The target is small ribosomal subunit protein bS16c from Thalassiosira pseudonana: MLKLRLKRNGRKRQPAYRLVIMESTTRRNGRPVDEVGYYNPITKESYFNKEKIVKWLSYGVQPTETVFQLLKKSNLIEI

The starting binder is a nanobody: QWQLVESGGGLVQAGGSLRLSCTASGFSSSYYNHGWYRQTAGNEREWVAFILSEGARLYADSVKGRFTISRDNAKNTVYLQMNSLKPEDTAVYYCATNISTGGEAVSYWGQGTPVTVSS

Folding the sequences together gives this model.
Amino acid sequence: MLKLRLKRNGRKRQPAYRLVIMESTTRRNGRPVDEVGYYNPITKESYFNKEKIVKWLSYGVQPTETVFQLLKKSNLIEI
Amino acid sequence: QWQLVESGGGLVQAGGSLRLSCTASGFSSSYYNHGWYRQTAGNEREWVAFILSEGARLYADSVKGRFTISRDNAKNTVYLQMNSLKPEDTAVYYCATNISTGGEAVSYWGQGTPVTVSS
Repeated sequence: MLKLRLKRNGRKRQPAYRLVIMESTTRRNGRPVDEVGYYNPITKESYFNKEKIVKWLSYGVQPTETVFQLLKKSNLIEI
Repeated sequence: QWQLVESGGGLVQAGGSLRLSCTASGFSSSYYNHGWYRQTAGNEREWVAFILSEGARLYADSVKGRFTISRDNAKNTVYLQMNSLKPEDTAVYYCATNISTGGEAVSYWGQGTPVTVSS
């Protein structure tokens, strides 16, 4: 099952996340299907490629709870 | 067979309102994301609004604040409440859902319901 989730940047000491499309099943692979944005929780800087996100949501991809709250805070989604 | 059927389109004056319905059959719509799209002649379909299976909503900037997407799980129906309609909202409106398994999406679309907004 594909998920819209945060993935930690591969570099240590850089607390930034990539917003990615990824299989929910395993940590082993680690490679996302697509990258649709980023979020820095320290600076609160974010970027969301709305067109890609809508495309993947239209394919039935589901956001994780963490991503859901992030998108809500940035006013990309409403409740 | 999985089907989506739109209804509720029609002719309305600018500033008016319409509610579109999209009723699913053959599957439970509560498990899937659903979208509304619209199309004018000679153009590509344009995304309008989306509702996620967990209930979150997204809107195109051109309709935000005027349109509201909602779902009634008991009726297996997704709605688009369209308020403060403008002539620019004139289009055929389509409901869609996509099922993604293993990387390929299968799209299900309704037949479309025409909406005309007169000045």

The site of interest on the target combines helix residues K50, V54, L57, S58, Y59 and F68 with the loop from G60 to P63, the stretch from N75 to E78, and M1 and L2. Numbering runs sequentially along each chain, without an antibody scheme. All structures and binding effects here are computed, not measured, and may be mistaken.

Each step makes one or more swaps in the parent, the best design so far. The first parent is the starting nanobody, which has no reliable placement on the target.

Problem: Step 1 makes N33M/A56D/R57N across the binding loops CDR1 and CDR2. What do a greasier CDR1 and a more negative CDR2 do?

Solution: The modelled interaction stays just as poor. Neither design docks convincingly, so there are no contacts to compare, and the swaps are dropped.

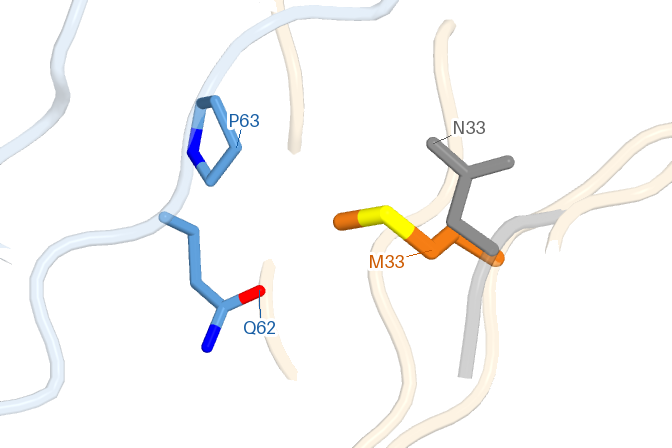
N33M near target Q62 and P63, with the old binder laid onto the new pose: old side chain gray, new one orange, target residues blue. Here and below, any dashes link polar atoms that lie close in one sampled model; some don't hold up in repeat predictions, and the text doesn't count them.

Problem: Step 2 is Y31H/N33M/N98Y. How does the binder respond to two CDR1 swaps and an aromatic ring in CDR3?

Solution: The modelled interaction is no better. Both asparagines give way to larger, less polar side chains, but the placement remains uncertain and the parent stays.

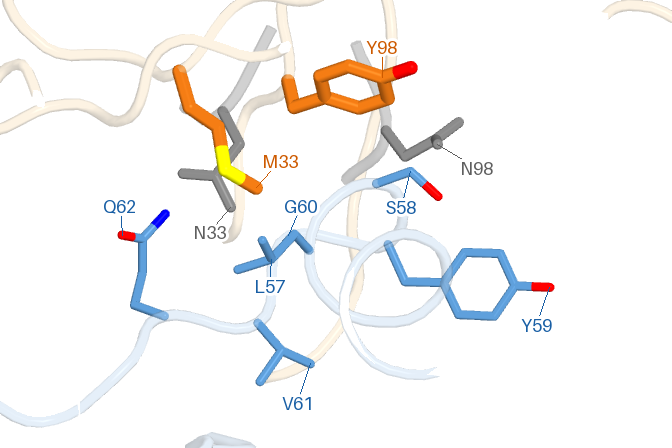
N33M and N98Y beside target residues L57 to Q62.

Problem: What about N33K/E54W/N98W, which in step 3 puts a positive charge in CDR1 and a tryptophan in each of the other loops?

Solution: Again the modelled interaction is equally poor. Tryptophan offers plenty of surface to bury, yet no dependable binding mode emerges, and nothing is kept.

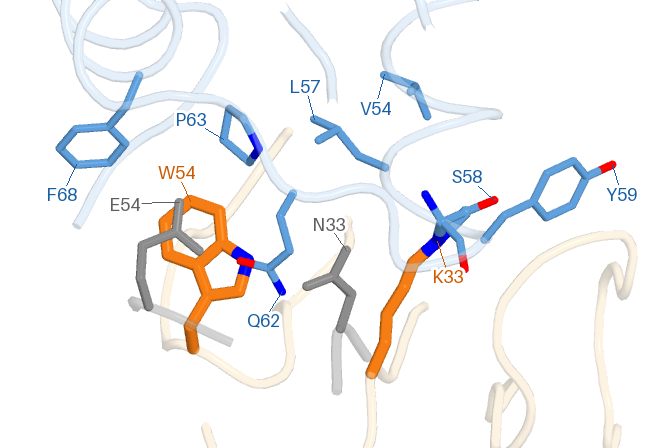
N33K and E54W with target residues including V54, L57, Q62 and F68.

Problem: Step 4 trims one carbon from a CDR3 side chain with I99V. Does it matter?

Solution: It leaves the modelled interaction as poor as before. The binder still lacks a settled position, and I99 stays.

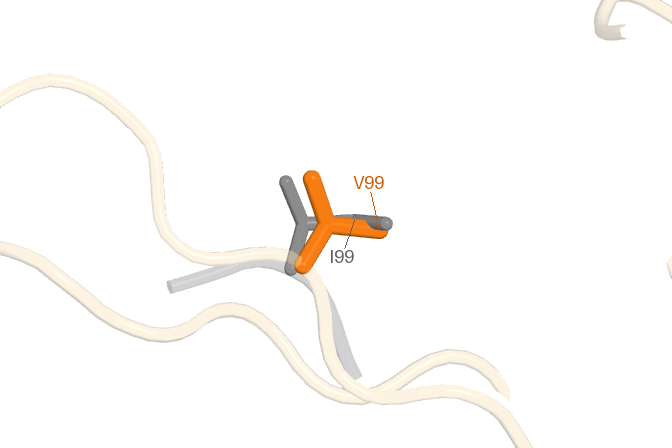
I99V with the old binder laid onto the new pose, and no target residue near enough to draw.

Problem: In step 5, R57T replaces a long, positive CDR2 side chain with a short, polar one. What follows?

Solution: The modelled interaction does not improve. Without a credible complex, threonine's contacts cannot be judged, and the swap is set aside.

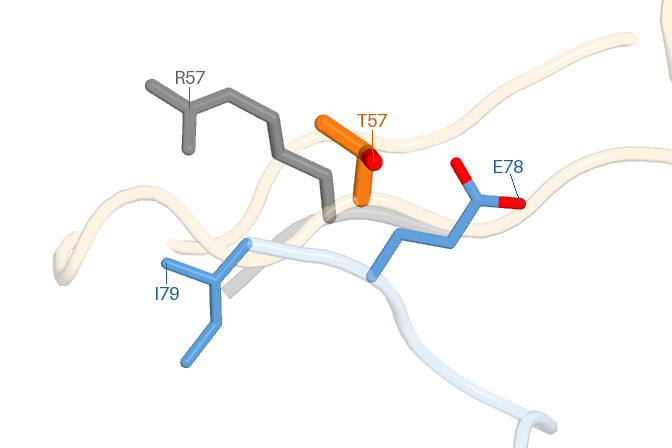
R57T beside target E78 and I79.

Problem: Step 6 makes the same position hydrophobic with R57L. How does leucine fare?

Solution: The modelled interaction is as weak as the parent's. Docking is still unresolved, so arginine remains.

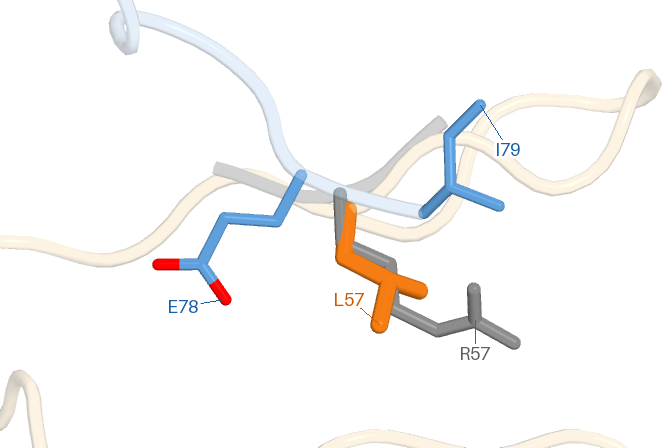
R57L beside target E78 and I79.

Problem: What does the CDR3 swap N98Y do alone, in step 7?

Solution: The modelled interaction holds at the same low level. As in step 2, a tyrosine here brings no trustworthy placement, and it is dropped.

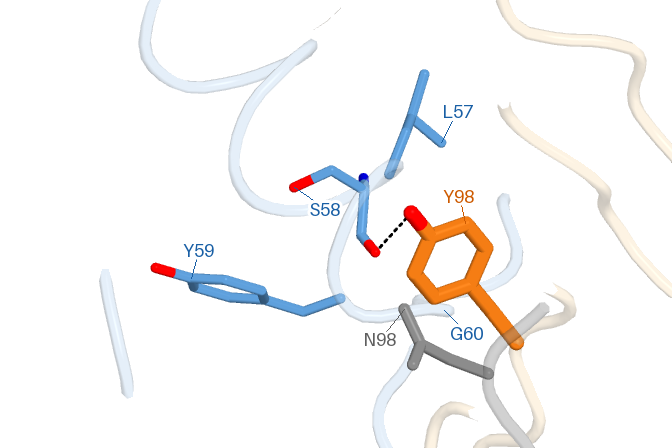
N98Y near target L57 to G60, with the old binder laid onto the new pose.

Problem: Step 8, R57A, cuts the CDR2 arginine down to a methyl group. What is the effect?

Solution: The modelled interaction remains equally poor, and the parent is unchanged. Polar, hydrophobic and tiny replacements all leave the docking uncertain, which suggests that this arginine is not the sole obstacle.

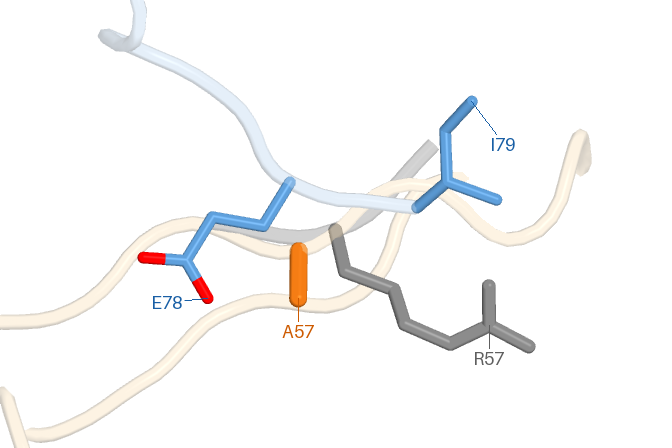
R57A beside target E78 and I79.

Problem: Step 9 puts a proline into CDR3 with A105P. How does the design respond?

Solution: The modelled interaction gets stronger, and this becomes the parent. The binder now has a defined position, with its P105 resting against target Y59. Proline restricts the backbone and its ring stacks well on aromatics, so either effect may explain the gain.

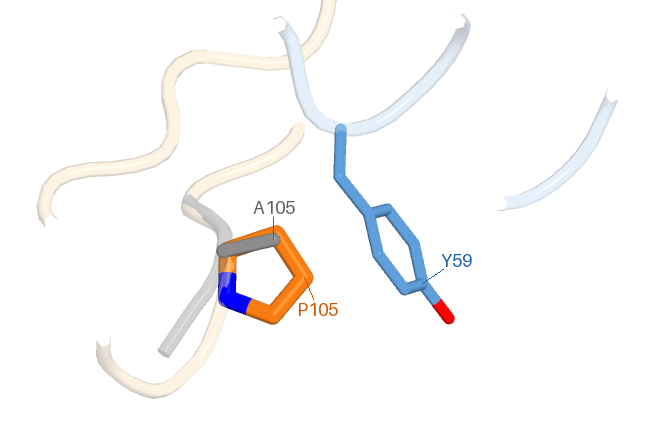
A105P beside target Y59.

Problem: Step 10 makes R57W/Y59N/S100M, two swaps in CDR2 and one in CDR3. What do they do together?

Solution: The modelled interaction is about the same, so the parent stays. Binder W57 keeps the backbone-to-backbone hydrogen bond with target E78 and leans on that residue, but loses arginine's bond to the target I79 backbone. Binder N59 keeps a backbone bond to target K50 while giving up tyrosine's packing against E78.

Binder M100 reaches target Y59, where serine had no lasting contact. Meanwhile, binder A56 loses target I77, and binder N98 loses target S58. The gains and losses plausibly cancel.

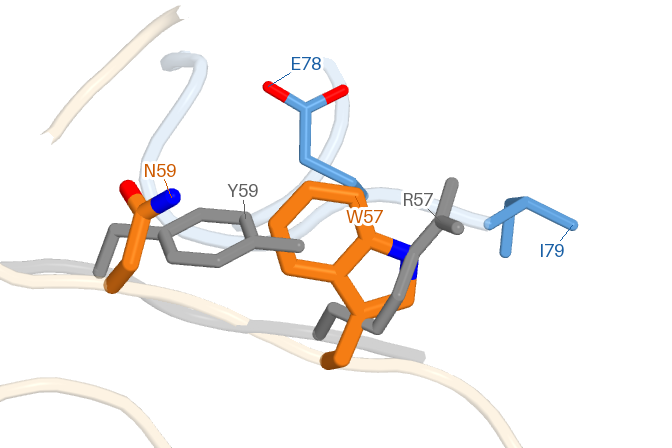
R57W and Y59N with target E78 and I79.

Problem: Step 11, N33M/L58F/P105Y, enlarges one side chain in each CDR. What comes of it?

Solution: The modelled interaction gets weaker, and the swaps are discarded. In the parent, binder N33 hydrogen-bonds to the target L57 backbone, binder L58 nestles against target L57, L76 and I77, and binder P105 meets target Y59. The variant no longer docks reliably. Losing the proline is a natural suspect after step 9, but methionine cannot replace asparagine's hydrogen bond, and phenylalanine may crowd its patch.

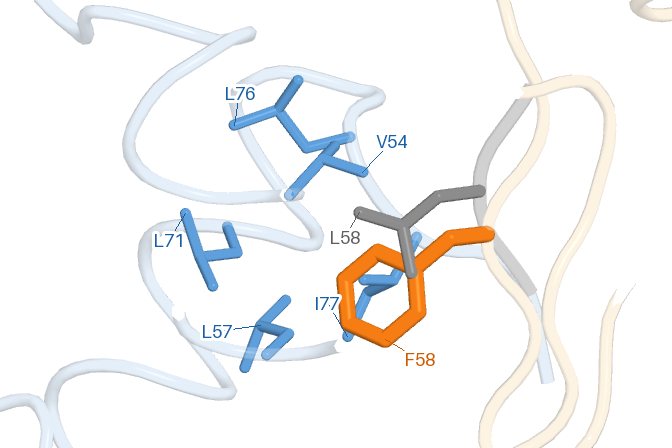
L58F among target V54, L57, L71, L76 and I77.

Problem: Step 12 exchanges an amide for an imidazole ring in CDR3. What does N98H do?

Solution: It strengthens the modelled interaction and is carried forward. Like asparagine, histidine lies against target S58 and hydrogen-bonds to its backbone, although the contact with target Y59 goes.

The additions come elsewhere: binder N33 bonds to the target V61 backbone, binder F50 meets target V54, and binder L52 meets target P63. Histidine may therefore help by seating the whole binder a little differently.

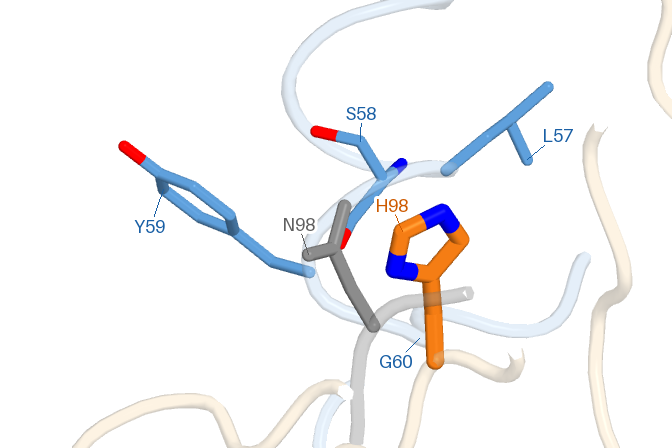
N98H with target L57, S58, Y59 and G60.

Problem: Step 13 changes three CDR2 residues with L52I/A56G/R57T. Where does that leave the design?

Solution: The modelled interaction gets much stronger, giving a new parent. Binder I52 keeps leucine's contacts with target L57 and P63 and adds F68. Binder A56 had pressed against target F68 and I77, whereas glycine only grazes F68 and E78. Binder T57 retains the backbone pairing with target E78, and its other hydrogen bond goes to the backbone of E78 instead of I79. Framework K64 also gains a salt bridge to target E78.

Glycine may make room for isoleucine while threonine secures the target's tail, but no single swap can take the credit. R57T alone did nothing in step 5, on a parent with no settled placement.

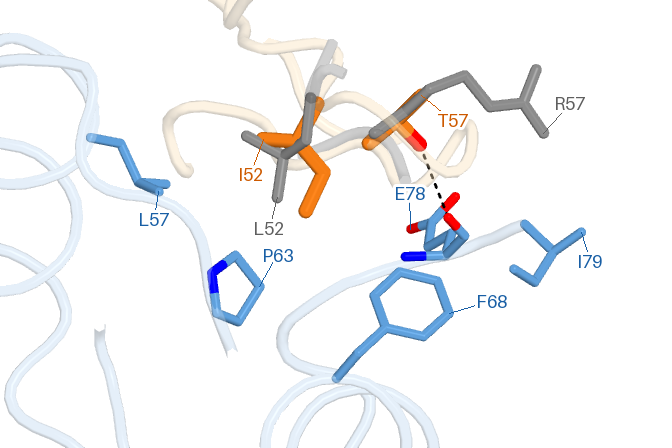
R57T and L52I with target L57, P63, F68, E78 and I79.

Problem: Step 14 applies I99V to the current parent. What does the shorter CDR3 side chain do here?

Solution: The modelled interaction is essentially unchanged, and the swap is not kept. Either side chain only brushes target Y59 and G60, which may be why size matters little. Elsewhere, binder N33 loses its contact with target G60, and binder E54 is no longer close to the like-charged target E65.

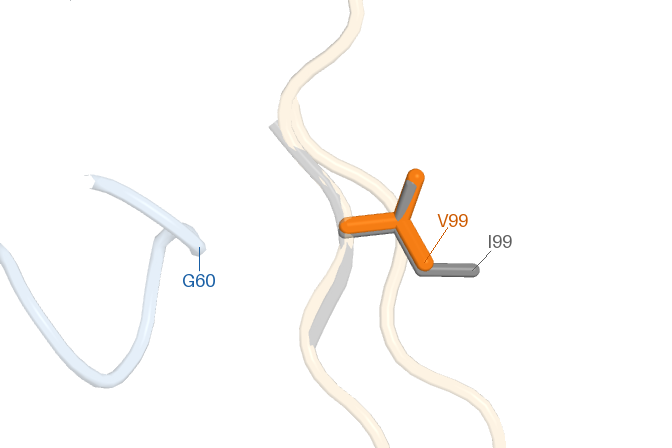
I99V beside target G60.

Problem: Step 15, Y31D/S100D/G102D, adds three negative charges across CDR1 and CDR3. How are they received?

Solution: The modelled interaction holds roughly level, so the parent stays. Binder D31 keeps tyrosine's bond to target Q62, which uses the binder backbone. Binder D100 preserves serine's contact with target G60, and also touches target L2 and bonds to its backbone. Binder D102 skims target M1, where glycine had no stable partner.

Binder K64 gains a bond to the target N75 backbone, while binder N33 loses target G60. The extra contacts bring no clear benefit, perhaps because drawing charged groups out of water is costly.

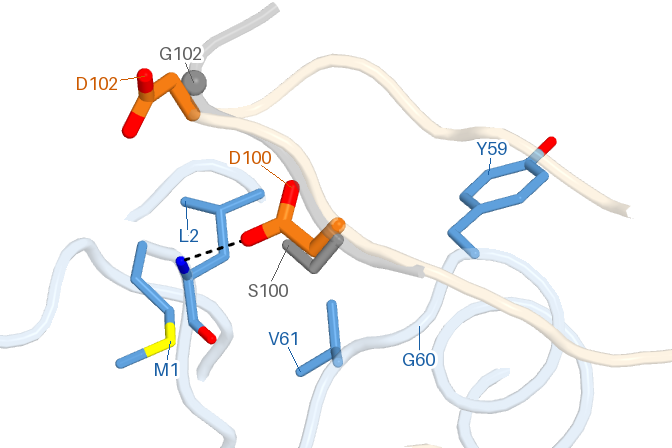
S100D and G102D with target M1, L2, Y59, G60 and V61.

Problem: Step 16 makes one swap per CDR, S29I/E54S/I99V. What is the result?

Solution: The modelled interaction gets stronger, and all three swaps are kept. Binder position 29 has no persistent target contact before or after, and V99 sits as lightly on target Y59 and G60 as isoleucine did. Binder S54 keeps the contact with target F68 while removing a negative charge near target E65.

Relief of repulsion is a plausible reason. However, that close approach also disappeared in step 14 without a gain, so the contacts do not fully explain the result.

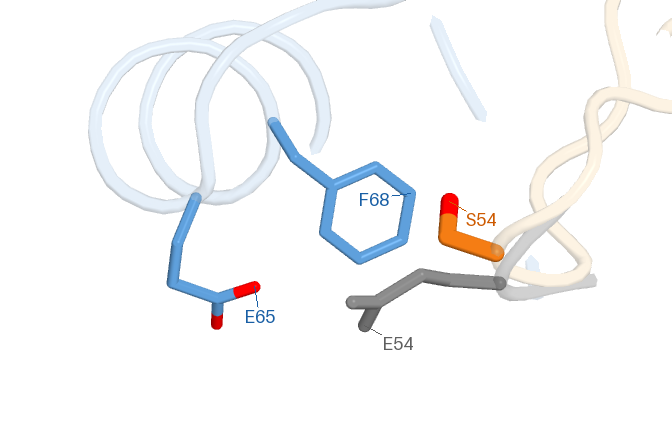
E54S with target E65 and F68.

The best design overall carries S29I/L52I/E54S/A56G/R57T/N98H/I99V/A105P. Its interface is confidently predicted, and its modelled interaction is far stronger than the starting nanobody's.

Its sequence is: QWQLVESGGGLVQAGGSLRLSCTASGFSISYYNHGWYRQTAGNEREWVAFIISSGGTLYADSVKGRFTISRDNAKNTVYLQMNSLKPEDTAVYYCATHVSTGGEPVSYWGQGTPVTVSS

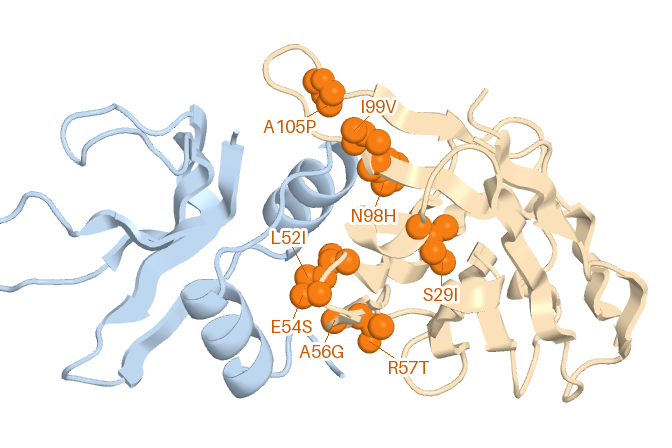
The whole final complex, with the target pale blue, the binder pale orange and side chains that differ from the start as orange spheres.

For this target, the predictions favor a hydrophobic centre supplied by CDR2. Binder F50, I52 and L58 together cover target V54, L57, P63, F68 and I77, with framework W47 alongside on target K50 and V54. Small, uncharged residues suit the neighbouring binder positions, namely S54, G56 and T57, although each entered as part of a group of swaps.

Polar contacts surround that centre. Binder T57 pairs with the backbone of target E78, and framework D61 and K64 form salt bridges with target K50 and E78, respectively. Binder N33 bonds to the backbone of target L57 and V61, while binder S53 and the Y31 backbone hold target Q62. The clearest single-swap evidence lies in CDR3, where the predictions favor proline at 105 against target Y59 and histidine at 98 against target S58.

They argue against putting bulkier residues at binder positions 33, 58 and 105 together and, more tentatively, against an acid at 54 near target E65. Extra contacts from binder positions 100 and 102 bring no predicted gain in the combinations tried.